# Sequence edits in a minibinder against a PHB depolymerase family esterase

The target was a PHB depolymerase family esterase from Alphaproteobacteria.

Target sequence: MRDFREVLTRLQSLRSKFEHLLTSVRERAARSRVVPRGPTRLRELTGFGTNPGKLRMFAYAPEHMPPKAPLVIALHGCTQTSDEFDHGTGWSSLADRLGFAVVYPQQQPAKNPKNCFSWFLPSDSARGHGEALSIREMVEHAITTFAADRSKVFVTGFSAGGGMASVMLATYPEVFAGGALIAGLPRGTMPRRRLVIALEQPPDIAGHGRKSQSGMGPVIRS

Starting binder: MEQIIIKYNGMTLVFNEDLSEDSIEILAAALLEKNMESGYSEEERKKEKDDVFKMLKEVREKLEE

All structures and binding outcomes were predicted by computation, and none was tested experimentally.

## Trial 1: G10→L/E37→F

Both edits lay in binder loops: G10 formed a backbone hydrogen bond with target A183, and E37 had no stable target contact. Predicted binding was essentially unchanged, and the starting design remained the incumbent. L10 kept the bond and reached target L22, while F37 packed against target A29 and F158. Binder M36 lost its own contact with F158, so the added packing may have been partly an exchange.

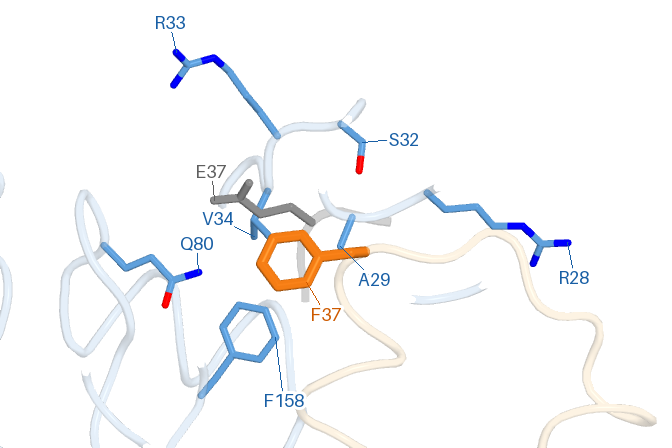
E37→F near target A29, Q80 and F158, with the old side chain gray, the new one orange and target residues blue. Dashes in these pictures mark polar contacts in a single prediction; the text counts only contacts that most of the models share.

## Trial 2: L13→Y/E25→V

L13, in the binder's second strand, packed against target A180, and E25, in its first helix, against target L98. The calculation strongly disfavored the pair and yielded no reliable complex. The larger, more polar tyrosine may have fitted poorly against the target strand, or valine may have weakened the helix; their effects could not be separated.

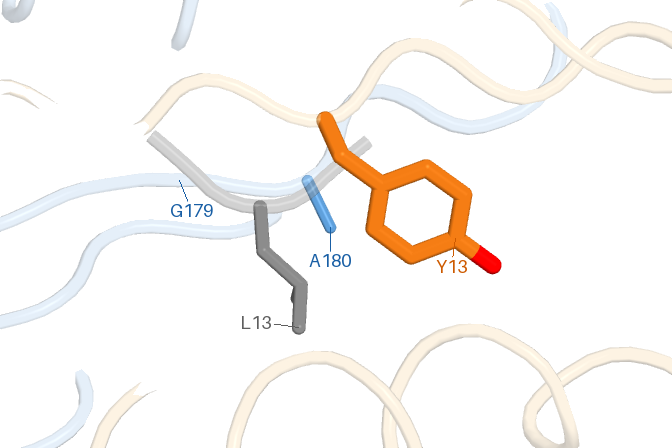
L13→Y beside target G179 and A180.

## Trial 3: I26→W

I26, in the first helix, sat among target P70, V72, W91 and F154. Predicted binding was sharply reduced, and the binder could not be placed with confidence. This hydrophobic pocket probably lacked room for an indole ring.

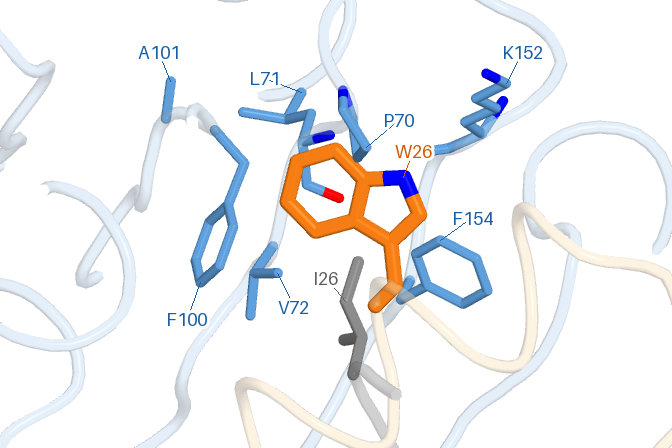
I26→W laid onto the earlier pose, near target P70, V72, F100 and F154.

## Trial 4: I5→E

The backbone of I5, in the first strand, hydrogen-bonded to target L195 and I197. Glutamate was heavily disfavored by the calculation, leaving no dependable binding pose. Although it can form the same backbone bonds, it is charged and less suited to strands than isoleucine, which may have destabilized the pairing.

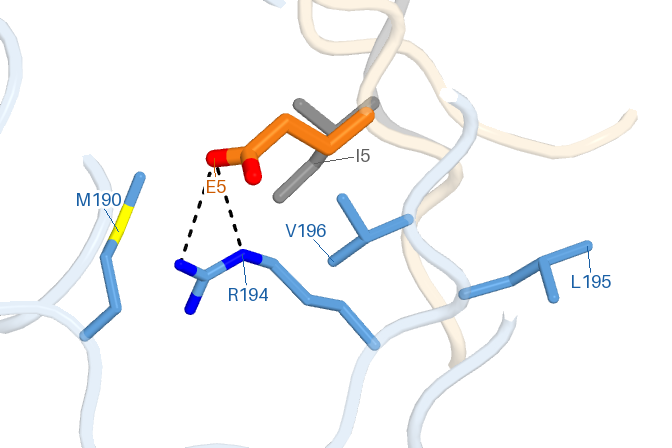
I5→E near target M190, R194, L195 and V196.

## Trial 5: E33→K

E33, in the first helix, hydrogen-bonded to target W91 and T156 and packed against F85, T89, G157 and I182. With lysine, predicted binding was greatly reduced, and no convincing complex emerged. The edit probably removed a needed hydrogen-bond acceptor and placed a positive charge in an enclosed site.

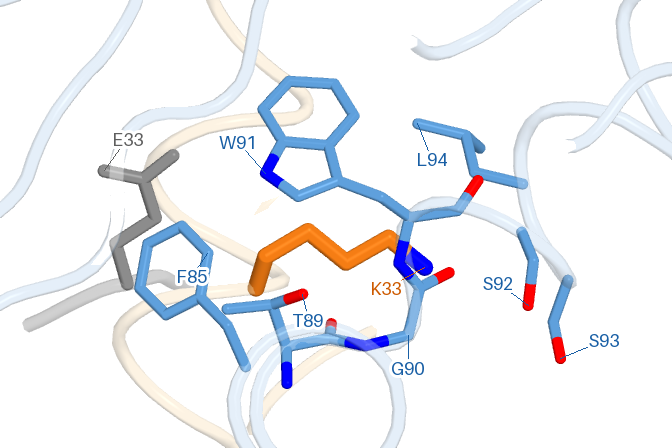
E33→K laid onto the earlier pose, near target F85, T89 and W91.

## Trial 6: N16→P/L27→M

Loop residue N16 hydrogen-bonded to the backbone of target F176 and A177, while L27, in the first helix, packed against target F154, G178 and G179. The calculation disfavored this variant by a wide margin. The binder shifted, P16 retained only packing against A177, and M27 lost G178. Proline has neither a backbone NH nor a polar side chain, which plausibly explained the missing bonds, but methionine may have contributed to the decline.

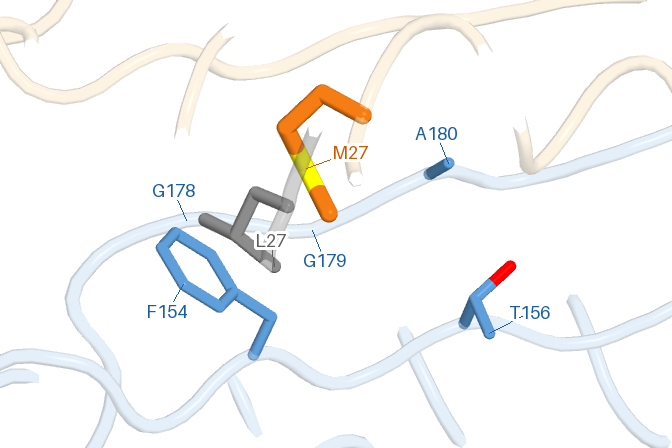
L27→M near target F154, G178 and G179.

## Trial 7: Y8→I/Y40→H

Y8, in the first strand, packed against target F18 and L199 and hydrogen-bonded to the F18 backbone; loop residue Y40 only grazed target V25. A large reduction in predicted binding followed. I8 still touched F18 but lost L199 and the hydrogen bond, and H40 made no persistent contact. Losing the reach and hydroxyl of Y8 was a plausible cause, although neither edit was tested alone.

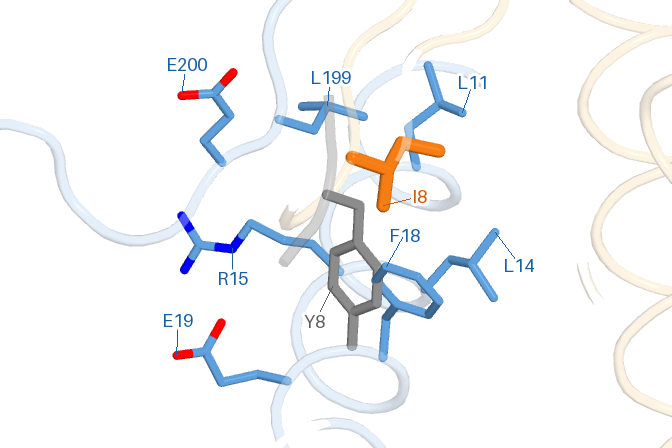
Y8→I near target F18, L199 and E200.

## Trial 8: L32→F

L32, in the first helix, lightly touched target T89. Phenylalanine reduced predicted binding. It found no stable contact, and as the binder shifted, A30 lost target T156 and I182 and M36 lost target T89. Despite gains elsewhere, including I26 against target F100, the bulky ring appeared to have unsettled the helix's fit.

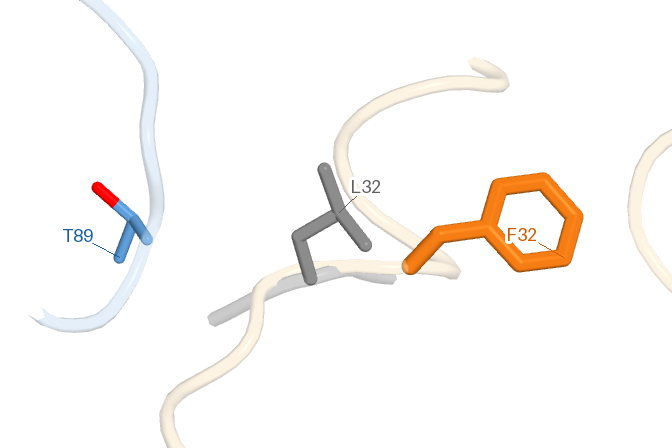
L32→F beside target T89.

## Trial 9: Y40→D

Loop residue Y40 made only marginal contact with target V25. The calculation strongly disfavored aspartate and gave no trustworthy pose. So slight a contact did not explain the result. Tyrosine may have supported the binder's own structure, which would also make Y40→H a suspect in trial 7.

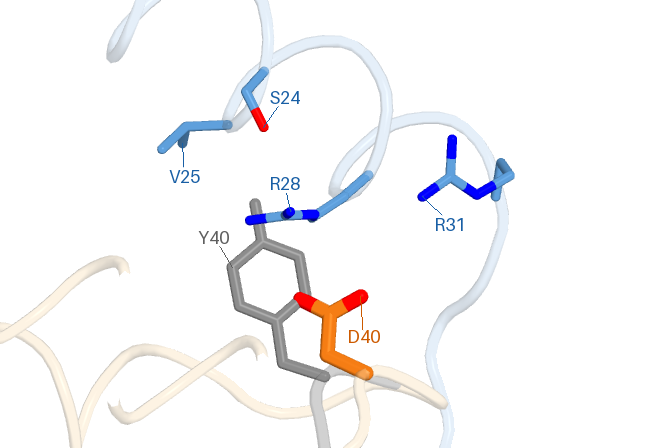
Y40→D laid onto the earlier pose, near target S24, V25 and R28.

## Trial 10: M55→K

M55, in the second helix, packed against target F18. Predicted binding was improved, and the variant became the incumbent. In a shifted pose, K55 hydrogen-bonded to the backbone of target E200, and binder I5, I6 and Y8 gained packing against target R194, L199 and Q201, respectively. Lysine, with its long chain and polar tip, seemed to support a closer fit along this target strand.

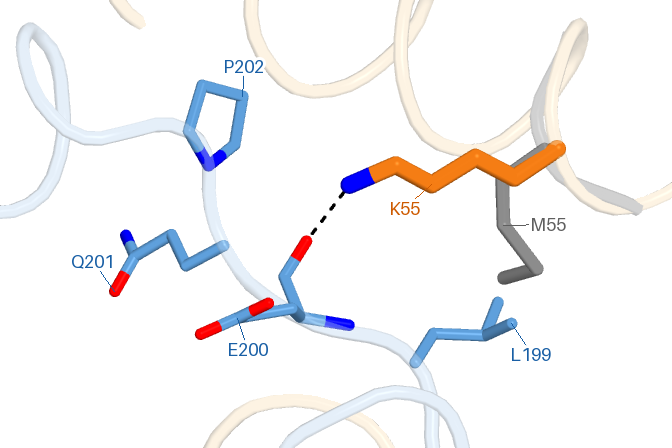
M55→K with the old binder laid onto the new pose, near target L199, E200, Q201 and P202.

## Trial 11: A29→S

A29, in the first helix, rested against target W91. The calculation favored serine, which was carried forward alongside K55. S29 kept the contact, binder A30 also packed against W91, and binder N35 gained a hydrogen bond to the backbone of target G88. No bond from the new hydroxyl was identified, so the benefit may have come from a subtle reseating of the helix.

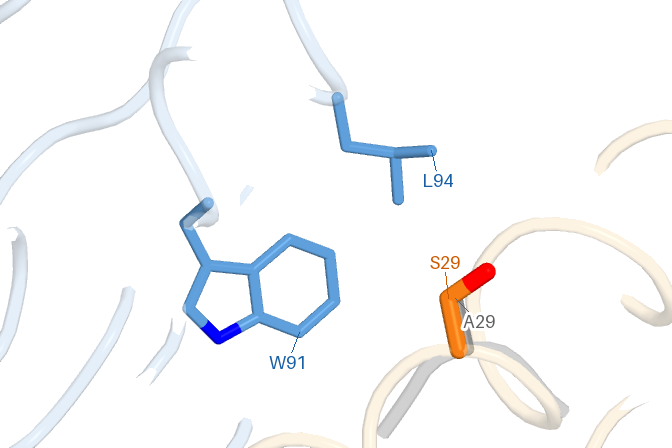
A29→S near target W91 and L94.

## Trial 12: L32→S/D51→F

In the incumbent, L32 packed against target T89, while D51, in the second helix, just brushed target P202. Together the edits improved predicted binding, and both were retained. S32 still packed against T89 and now hydrogen-bonded to its backbone; F51 packed against target E200 and P202. Binder I4, I26 and K34 also gained packing, although the N35 and K55 hydrogen bonds were lost. A small donor near exposed backbone and a ring against proline were both plausible gains, and neither could be credited alone.

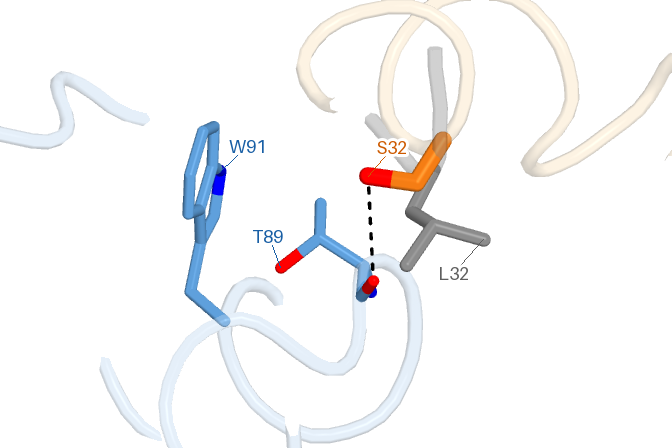
L32→S near target T89 and W91.

## Trial 13: N9→K

N9, in the turn between the binder's strands, hydrogen-bonded to target Q201. Predicted binding was effectively unchanged, and the incumbent stood. K9 kept the bond and added packing, while binder Y8 gained a hydrogen bond to Q201 and Y40 lost one. These changes, together with small packing losses elsewhere, appeared to cancel out.

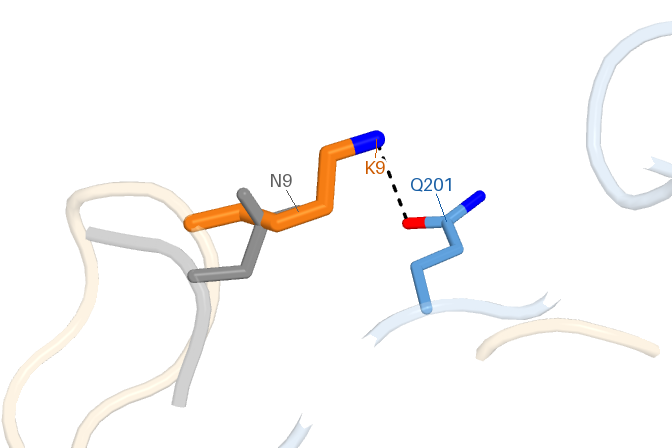
N9→K beside target Q201.

## Trial 14: E25→L/L63→I

E25 packed against target L98, and L63, near the end of the second helix, barely reached target L195. The pair left predicted binding about the same and was not adopted. L25 and I63 touched those respective partners only lightly, suggesting that both positions were peripheral. The tolerance of leucine at position 25 pointed toward L13→Y in trial 2, although that trial used valine in an earlier design.

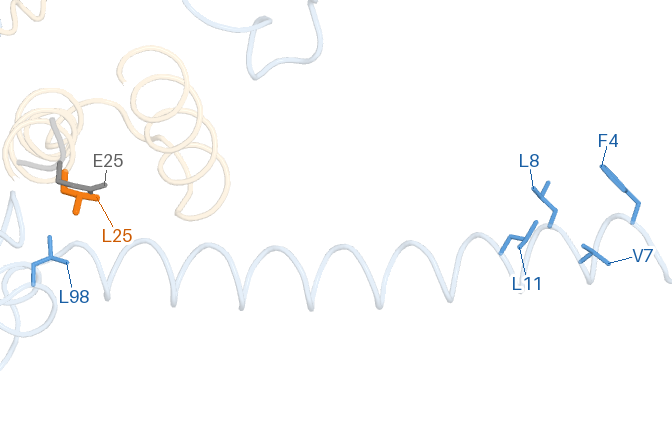
E25→L near target V7, L8, L11 and L98.

## Trial 15: A30→L/F51→L

A30, in the first helix, lay in light contact with target W91, T156, A180 and I182, while F51 packed against target E200 and P202. Predicted binding was markedly reduced, and the incumbent was kept. L30 packed against W91, and L51 against target P202 and I205. The binder moved, losing the backbone bond between its G10 and target A183. Leucine may have crowded the space that alanine had occupied, though losing the F51 ring could also have mattered.

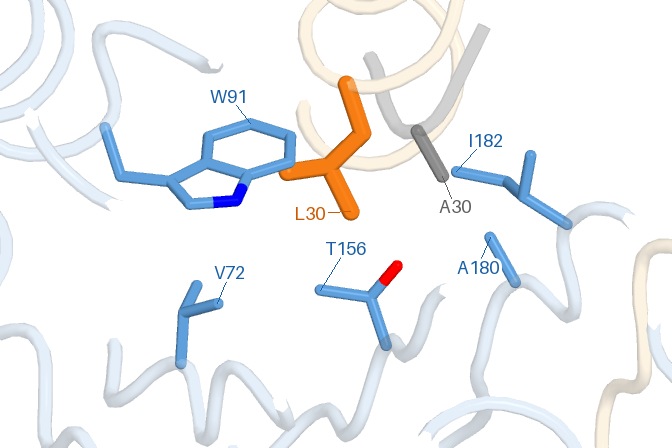
A30→L among target V72, W91, T156, A180 and I182.

## Final design and target preferences

The best design came from trial 12 and carried A29→S/L32→S/D51→F/M55→K. Its interface was modelled with confidence, and its predicted binding was greatly improved over the start.

Final binder: MEQIIIKYNGMTLVFNEDLSEDSIEILASALSEKNMESGYSEEERKKEKDFVFKKLKEVREKLEE

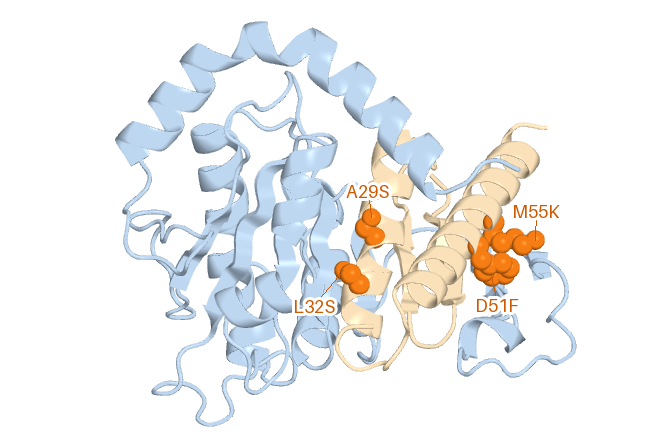
The final complex, with the target pale blue, the binder pale orange and the side chains that differ from the start as orange spheres.

The predictions favored a binder that paired with two target strands: binder Q3, I5 and K7 along target R193–L199, and binder G10, T12, V14 and N16 along target F176–A183. The best design kept a strand-forming hydrophobic residue at position 5, leucine at 13 and hydrogen-bonding asparagine at 16.

In the binder's first helix, the calculation favored medium-sized aliphatic residues at 26 and 27 against target F154, an acceptor at 33 for target W91 and T156, and small side chains at 29, 30 and 32. Along target L199–A206, it favored lysine at binder position 55, with tyrosines retained at 8 and 40 and phenylalanine at 51. Support for the choices at 8, 13, 16, 27, 30 and 51, and for serine at 32, came from paired edits.

Extra contacts from binder positions 9, 10 and 37 brought no clear predicted gain. The clearest changes to avoid, according to the predictions, were bulky aromatics at 26 or 32, acidic residues at 5 or 40, and charge reversal at 33.